User: The target is an ANR family transcriptional regulator from Pasteurellaceae.

Target sequence: MKTLLRVYLEQADNAAQHEREEKFSIAATKWRSAFHIAPNEKERDWTFACAEYCFKRAIENGQIAIKKTRQLDFQQFMESENA

Starting minibinder: NDDEVDISEIKILALAIGVLYDEIKDGEINVSNPGQRRWLLRVLRHIKRALKQAVRELSDASGDDAIRKARRKARGAIRKAIRAIRYVLRKAAQ

Predicted structure:
């Protein structure tokens, strides 16, 4: 039987692997997914920071188009919704 | 326009919802009120079903209108899943 911690750790490992490969746009998305399922506040804080780092690196590397309001763009990215 | 829907994110949310459902059902997460427990299990089941349907519709969608409609439904299911996960984790921490 899987636990939420195991599901979370697998997703975080997947995100970290893409980050090591410098696939920062993909890594940011996977860190965001890990953030949403993080089992406690420490893991939520950690994954939020990792997603932010990868998001900024993706912009620097041209993997994500530059937006006029970058801080708002990251917050929108983390919420993943535009309903 | 900037809210792309990633099928892999939907799948991880569905997996997380399923795990939380099992943890409540098996008593690993304690919900002392039996009526509340039953209601929560029903809600989680509905959300997981909606997420799986969203994956199917996104996978099957052809053409801009179908894709746009599938994305809109998927975003709704994603929002509900995120809220439910946060709710369960807050209750588990109390």
């Amino acid at each position: 039987m899987k636990t939420l911690l195991r599901v979370y750790l697998e997703q975080a490992d997947n995100a970290a692997q893409h980050e090591r490969e410098e696939k920062f746009s993909i890594a940011a998305t996977k860190w965001r997914s890990a953030f949403h399922i993080a089992p406690n506040e420490k893991e939520r804080d950690w994954t939020f920071a990792c997603a932010e780092y990868c998001f900024k690196r993706a912009i620097e590397n041209g993997q994500i188009a530059i937006k006029k309001t970058r801080q708002l763009d990251f917050q929108q990215f983390m919420e993943s919704e535009n309903a | 326009n900037d809210d792309e829907v990633d099928i892999s994110e939907i799948k991880i949310l569905a997996l997380a919802i399923g795990v939380l459902y099992d943890e409540i059902k098996d008593g690993e997460i304690n919900v002392s009120n039996p009526g509340q427990r039953r209601w929560l299990l029903r809600v989680l089941r509905h959300i997981k079903r909606a997420l799986k349907q969203a994956v199917r519709e996104l996978s099957d969608a052809s053409g801009d209108d179908a894709i746009r409609k599938a994305r809109r439904k998927a975003r709704g299911a994603i929002r509900k899943a995120i809220r439910a996960i946060r709710y369960v984790l807050r209750k588990a921490a109390q």

Expert: The structures here are models, so every effect on binding is a prediction rather than a measurement.

User: What happens with I12->L and I82->R in the binder?

Expert: This candidate is predicted to bind far more weakly. In the parent sequence, I12 rests against the target's V7 and Q11, and I82 against its H36. The candidate has no reliable placement, so the effects of reshaping one side chain and charging the other cannot be separated.

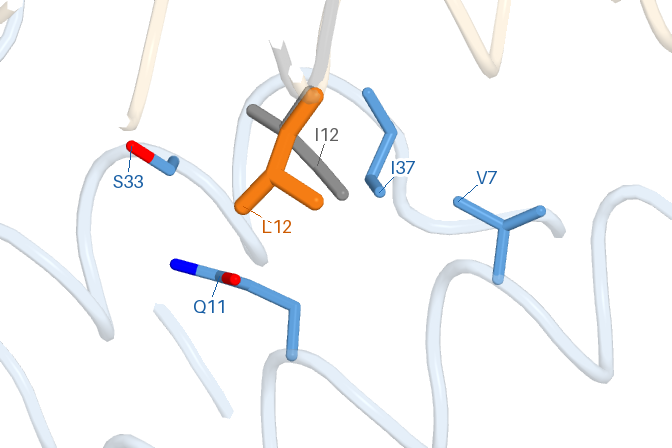
I12->L, overlaid on the parent pose near target V7, Q11, S33 and I37, with the old side chain gray, the new one orange and target residues blue. Here and below, any dashes link polar atoms that lie close in one sampled model; some don't hold up in repeat predictions, and the text doesn't count them.

User: How about L15->Y with R75->Y?

Expert: The calculation disfavors the pair. Y15 keeps the leucine's contact with target V7, and Y75 lies against target S80, where arginine only grazed E81 and N82. The binder shifts, bringing its R86 against target R44 but separating its A16 from target I37. Losing that nonpolar contact may contribute.

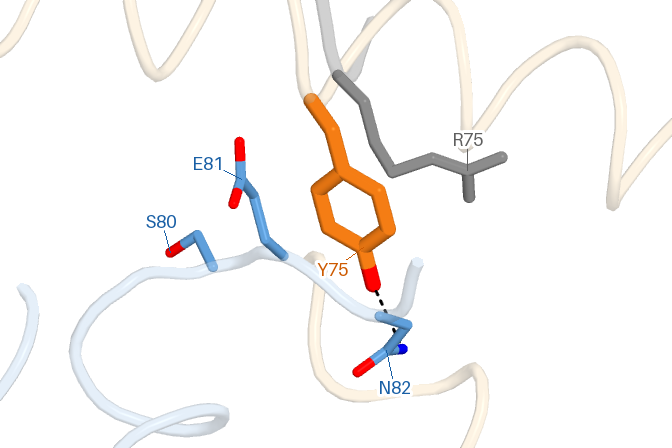
R75->Y beside target S80, E81 and N82.

User: And I85->S with L89->V?

Expert: These replacements are predicted to diminish binding sharply, and no dependable pose emerges. On the binder's third helix, I85 covers target I37 and L89 meets target L4. Both side chains shrink and one turns polar, which could leave that hydrophobic surface poorly covered.

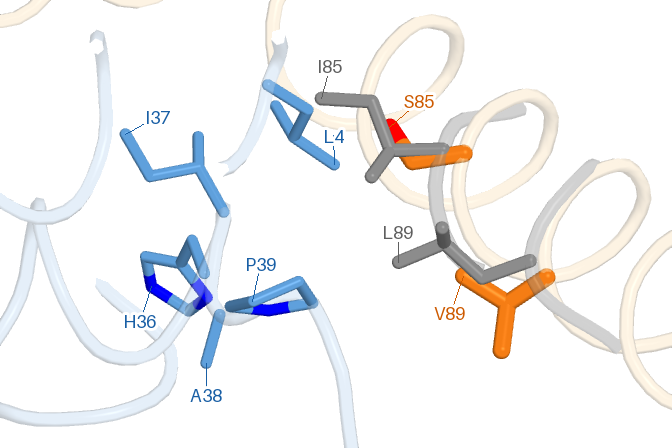
I85->S and L89->V overlaid on the parent pose near target L4, I37 and P39.

User: What do E23->R and I82->T do?

Expert: They are strongly disfavored by the calculation. The first reverses a charge at the fringe of target T3 and L4, and the second puts a smaller, polar residue where isoleucine meets target H36. The model cannot settle on a pose, leaving the cause open.

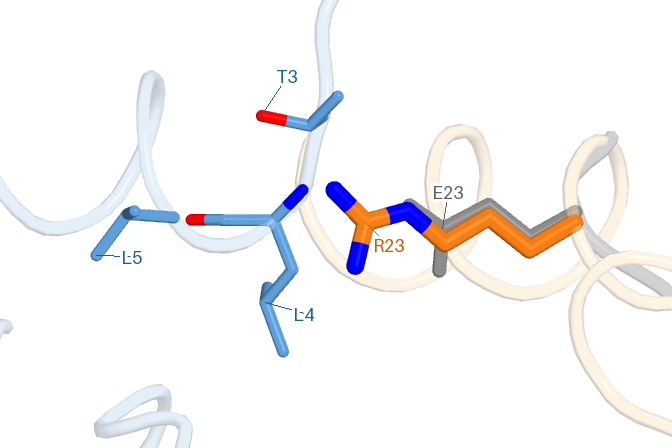
E23->R overlaid on the parent pose near target T3 and L4.

User: What about R75->Q and R79->E?

Expert: Predicted binding is essentially unchanged, so the parent sequence stays. Q75 skims the target's C-terminal tail, much as arginine did, while E79 only brushes target E81 and N82, where R79 leaned on E81. Neither arginine seems essential in this setting.

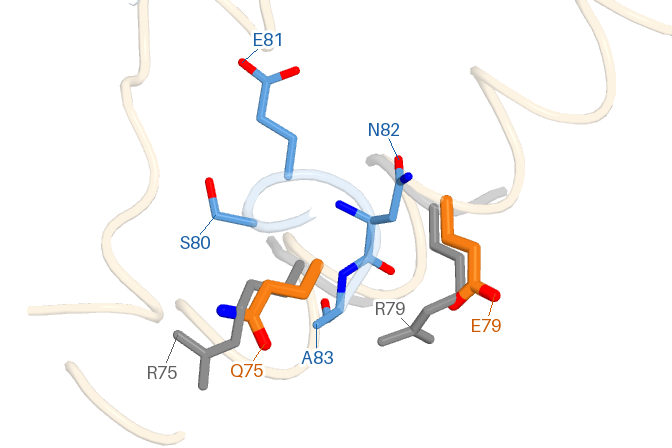
R75->Q and R79->E beside target S80, E81 and N82.

User: Suppose the replacements are I78->N and L89->Y.

Expert: The calculation has no real preference, and neither is kept. N78 loses the isoleucine's faint contact with target S80 and E81. Y89 retains target L4, reaches A38 and P39, and hydrogen-bonds to the I37 backbone. Binder E23 and E28 also engage the target's N-terminus, but binder A16 leaves target I37, so gains and losses may cancel.

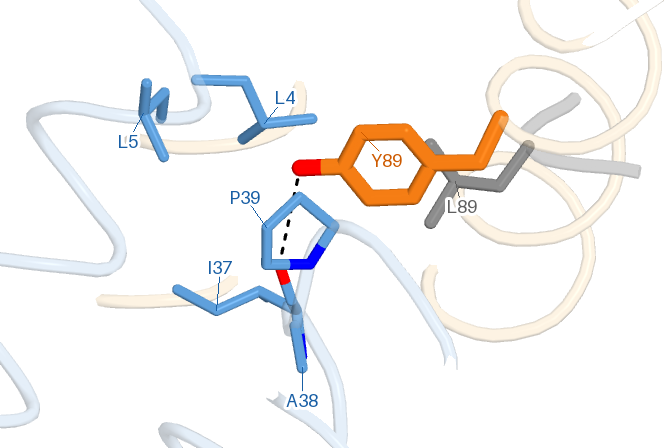
L89->Y among target L4, I37, A38 and P39.

User: How does D2->G with L20->F fare?

Expert: It is predicted to bind much more weakly, with no trustworthy pose. Binder D2, in a loop, has only a glancing contact with target N82, as does L20 with target L4. Such light contacts do not explain the result.

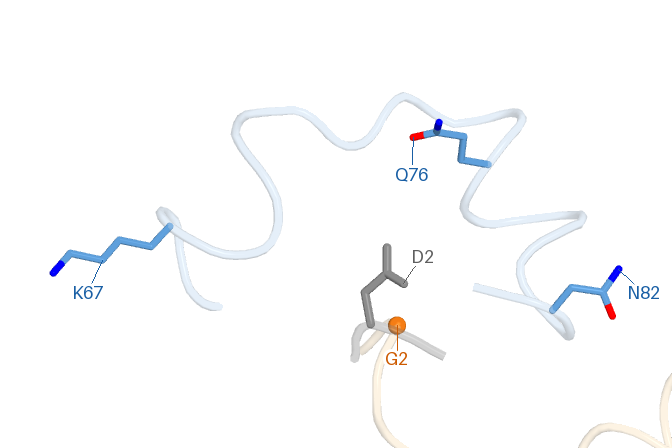
D2->G with target K67, Q76 and N82.

User: And E23->L together with R79->H?

Expert: The calculation heavily disfavors this candidate and finds no clear placement. Leucine removes the charge near target T3 and L4, and histidine shortens the side chain resting on target E81. Since position 79 tolerated glutamate, suspicion leans toward position 23, though histidine could behave differently.

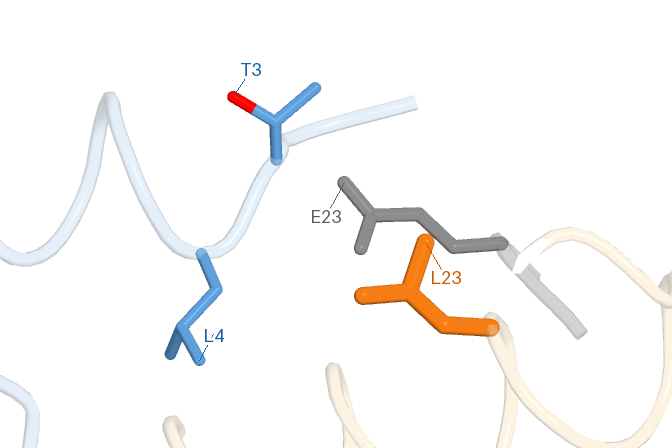
E23->L near target T3 and L4.

User: What follows from E9->Q and V19->D?

Expert: Binding is predicted to diminish greatly, and the pose becomes uncertain. Binder E9 lies against target T29 and S33 and forms a salt bridge with R32, which neutral glutamine cannot do. Aspartate puts a charge where V19 nestles against target K2, T3 and L4. Either change could be costly.

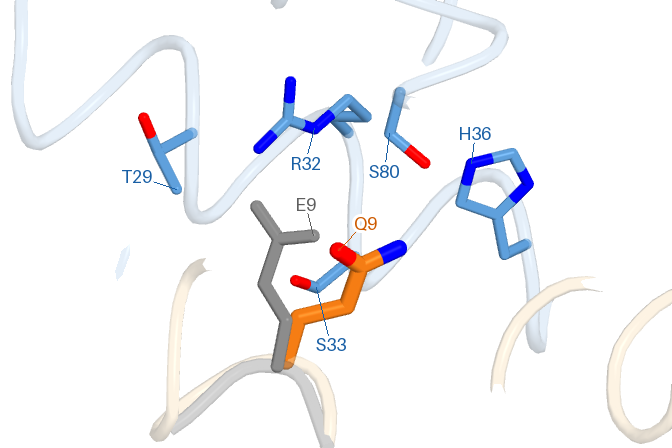
E9->Q overlaid on the parent pose near target T29, R32 and S33.

User: What about L15->I and I85->A?

Expert: Far weaker binding is predicted, without a well-defined complex. Isoleucine moves the branch point of the side chain touching target V7, while alanine removes most of the one covering target I37. The result echoes the candidate with serine at 85, hinting that bulk matters there.

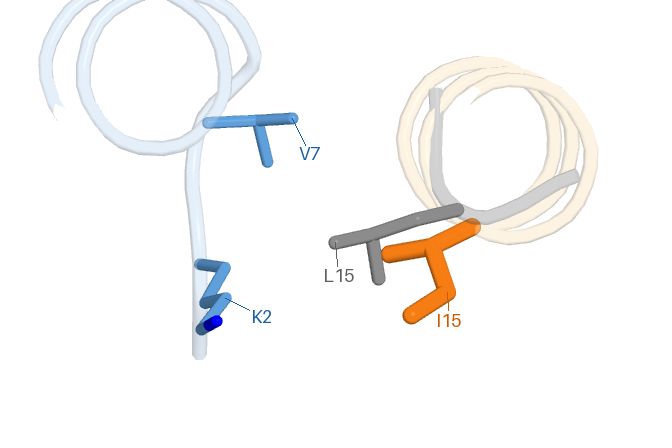
L15->I overlaid on the parent pose near target K2 and V7.

User: How do I82->R and L89->I work together?

Expert: The candidate is predicted to bind more tightly and becomes the parent sequence. R82 preserves the contact with target H36 and adds hydrogen bonds to the backbone of target E79 and S80, despite the nearby positive charge of target R32. I89 keeps target L4 and gains P39. The pose shifts, setting binder R75 against target E81 and binder R86 against target R44.

Arginine may suit this spot because its long stem can lie along histidine while its tip reaches backbone oxygens, though neither replacement is tested alone. Its presence here also suggests that I12->L was the liability in the first candidate.

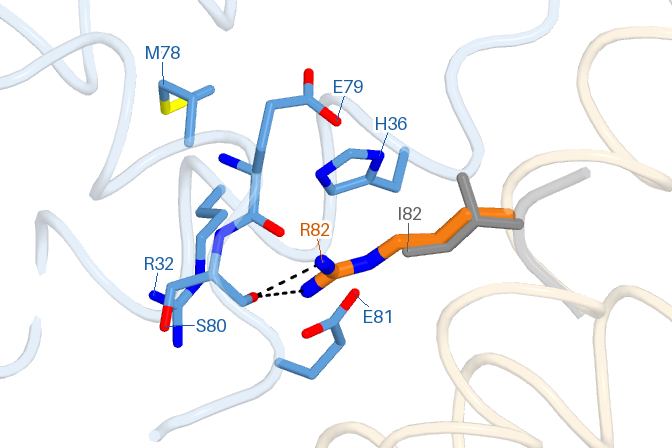
I82->R with target R32, H36, E79 and S80.

User: From that parent sequence, what do D6->Q and R82->E do?

Expert: They are predicted to diminish binding substantially. Q6 trades a light touch on target T29 for one on N82. E82 still lies against target H36 and hydrogen-bonds to it, but the backbone bonds to E79 and S80 vanish. Binder R75, I78 and R79 all lose target E81, while binder V5 gains target T29. Holding the tail may matter more than removing the repulsion with target R32.

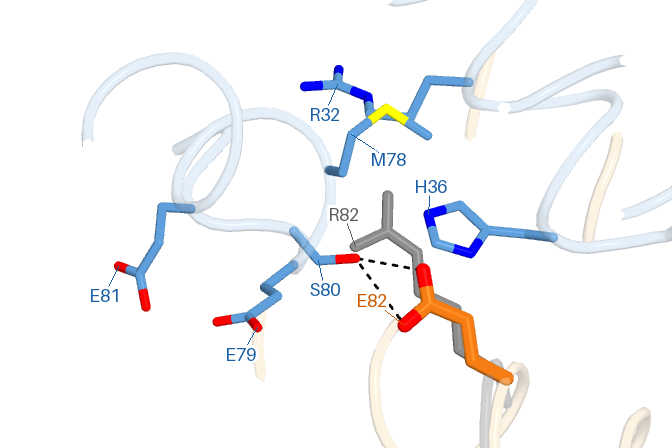
R82->E near target R32, H36, E79 and S80.

User: And I78->K with I85->F?

Expert: This pair is strongly disfavored by the calculation, which yields no convincing pose. Lysine replaces the isoleucine resting on target E81, and phenylalanine the one on target I37. The ring may be too bulky, which would make position 85 sensitive to enlargement as well as shrinkage.

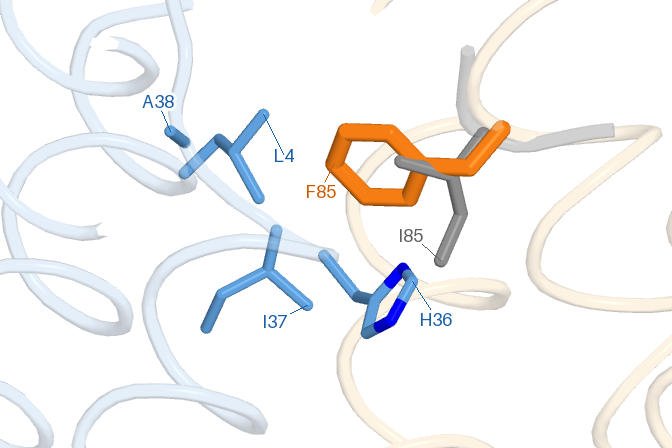
I85->F overlaid on the parent pose near target L4, H36 and I37.

User: What is the effect of E9->W and E28->D?

Expert: The candidate is predicted to bind far more weakly, and its placement is unresolved. Binder E28 sits in a loop without lasting target contact. Tryptophan at 9 cannot form the salt bridge with target R32 and may crowd T29 and S33, making it the likelier cause.

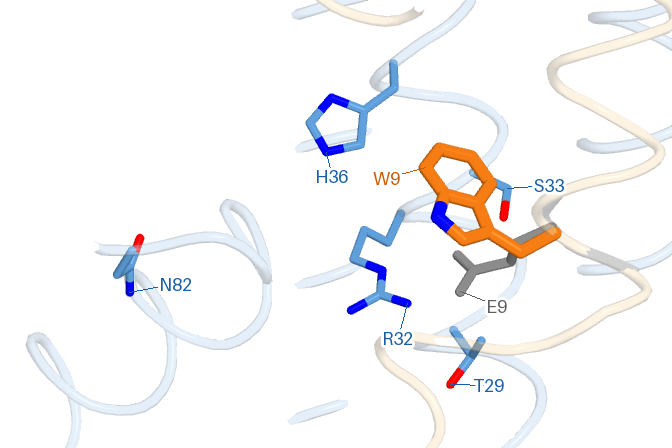
E9->W near target T29, R32 and S33.

User: How about R79->E with R86->P?

Expert: A large drop in binding is predicted, with no reliable pose. In this parent sequence, R79 forms a salt bridge with target E81, which glutamate would repel. Binder R86 lies against target R44, and proline there probably disrupts the third helix. The earlier tolerance of glutamate at 79 points toward the proline, though that was in a different background.

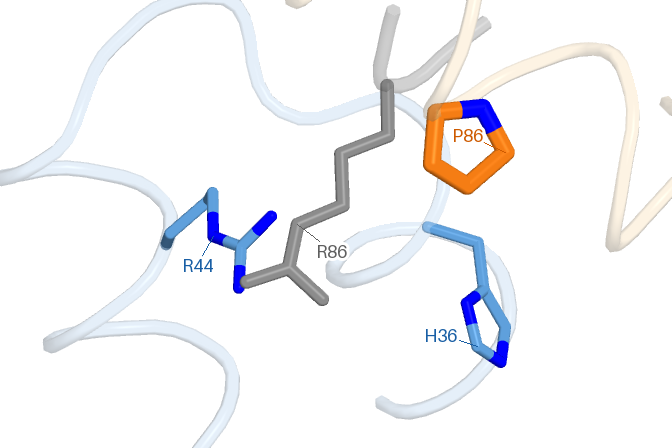
R86->P near target H36 and R44.

User: And R75->Y with I89->P?

Expert: The calculation disfavors them by a wide margin and leaves the pose undetermined. Binder R75 rests on target E81, and I89 on target L4 and P39. Proline lacks the backbone hydrogen a helix needs, but tyrosine at 75 also appeared in an earlier disfavored candidate, so both are suspect.

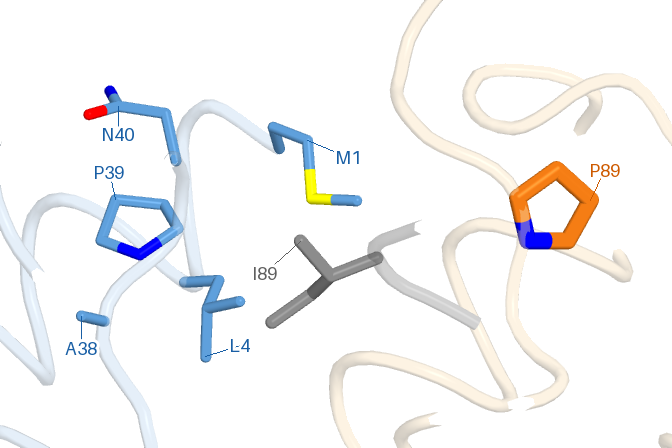
I89->P overlaid on the parent pose near target L4 and P39.

User: What do A14->S and I89->V give?

Expert: They are predicted to boost binding, and both are carried forward. Neither alanine nor serine at 14 makes sustained contact with the target. V89 keeps target P39 and exchanges L4 for M1. The smaller side chain may fit well there, although an indirect effect of serine is possible. Valine's success in the calculation also suggests that I85->S drove the loss when paired with L89->V.

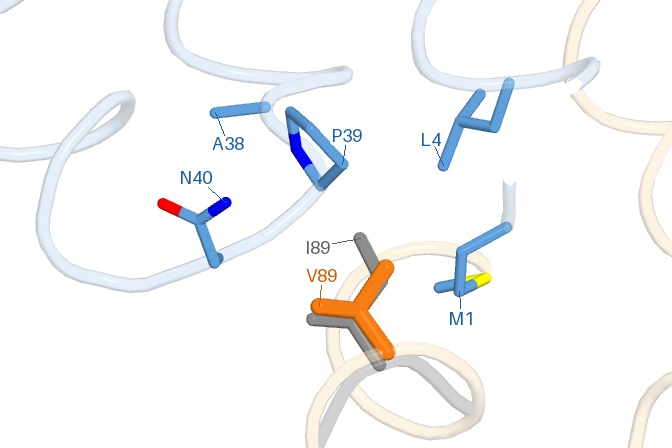
I89->V near target M1, L4 and P39.

User: Which design comes out best, and what does this target want?

Expert: That last candidate is best, and is predicted to bind far more tightly than the start. It carries A14->S, I82->R and L89->V.

Final sequence: NDDEVDISEIKILSLAIGVLYDEIKDGEINVSNPGQRRWLLRVLRHIKRALKQAVRELSDASGDDAIRKARRKARGAIRKARRAIRYVVRKAAQ

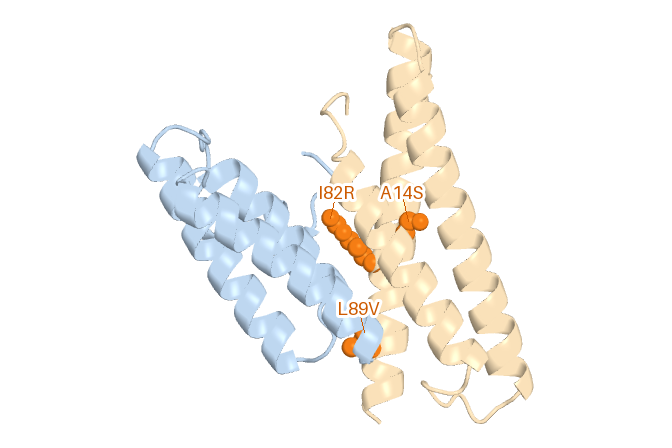
The final complex, with the target pale blue, the binder pale orange and side chains that differ from the start as orange spheres.

The predictions favor a nonpolar center, with binder I12, L15, A16, V19 and I85 covering target L4, V7 and I37. At binder position 89 they favor a compact branched side chain, valine or isoleucine, beside target P39.

Around that center, they favor glutamate at binder position 9 to pair with target R32, and E23 to hydrogen-bond to the backbone of target M1 and T3. Arginine at 82 lies on target H36 and holds the backbone of E79 and S80. Binder R75, I78 and R79 gather around target E81, and binder R86 forms a salt bridge with target E41.

Because the replacements come in pairs, the cautions are inferences. The predictions argue against reshaping I12, resizing I85, charging position 19, losing the acid at 9 or 23, replacing R82 with glutamate, and putting proline in the third helix.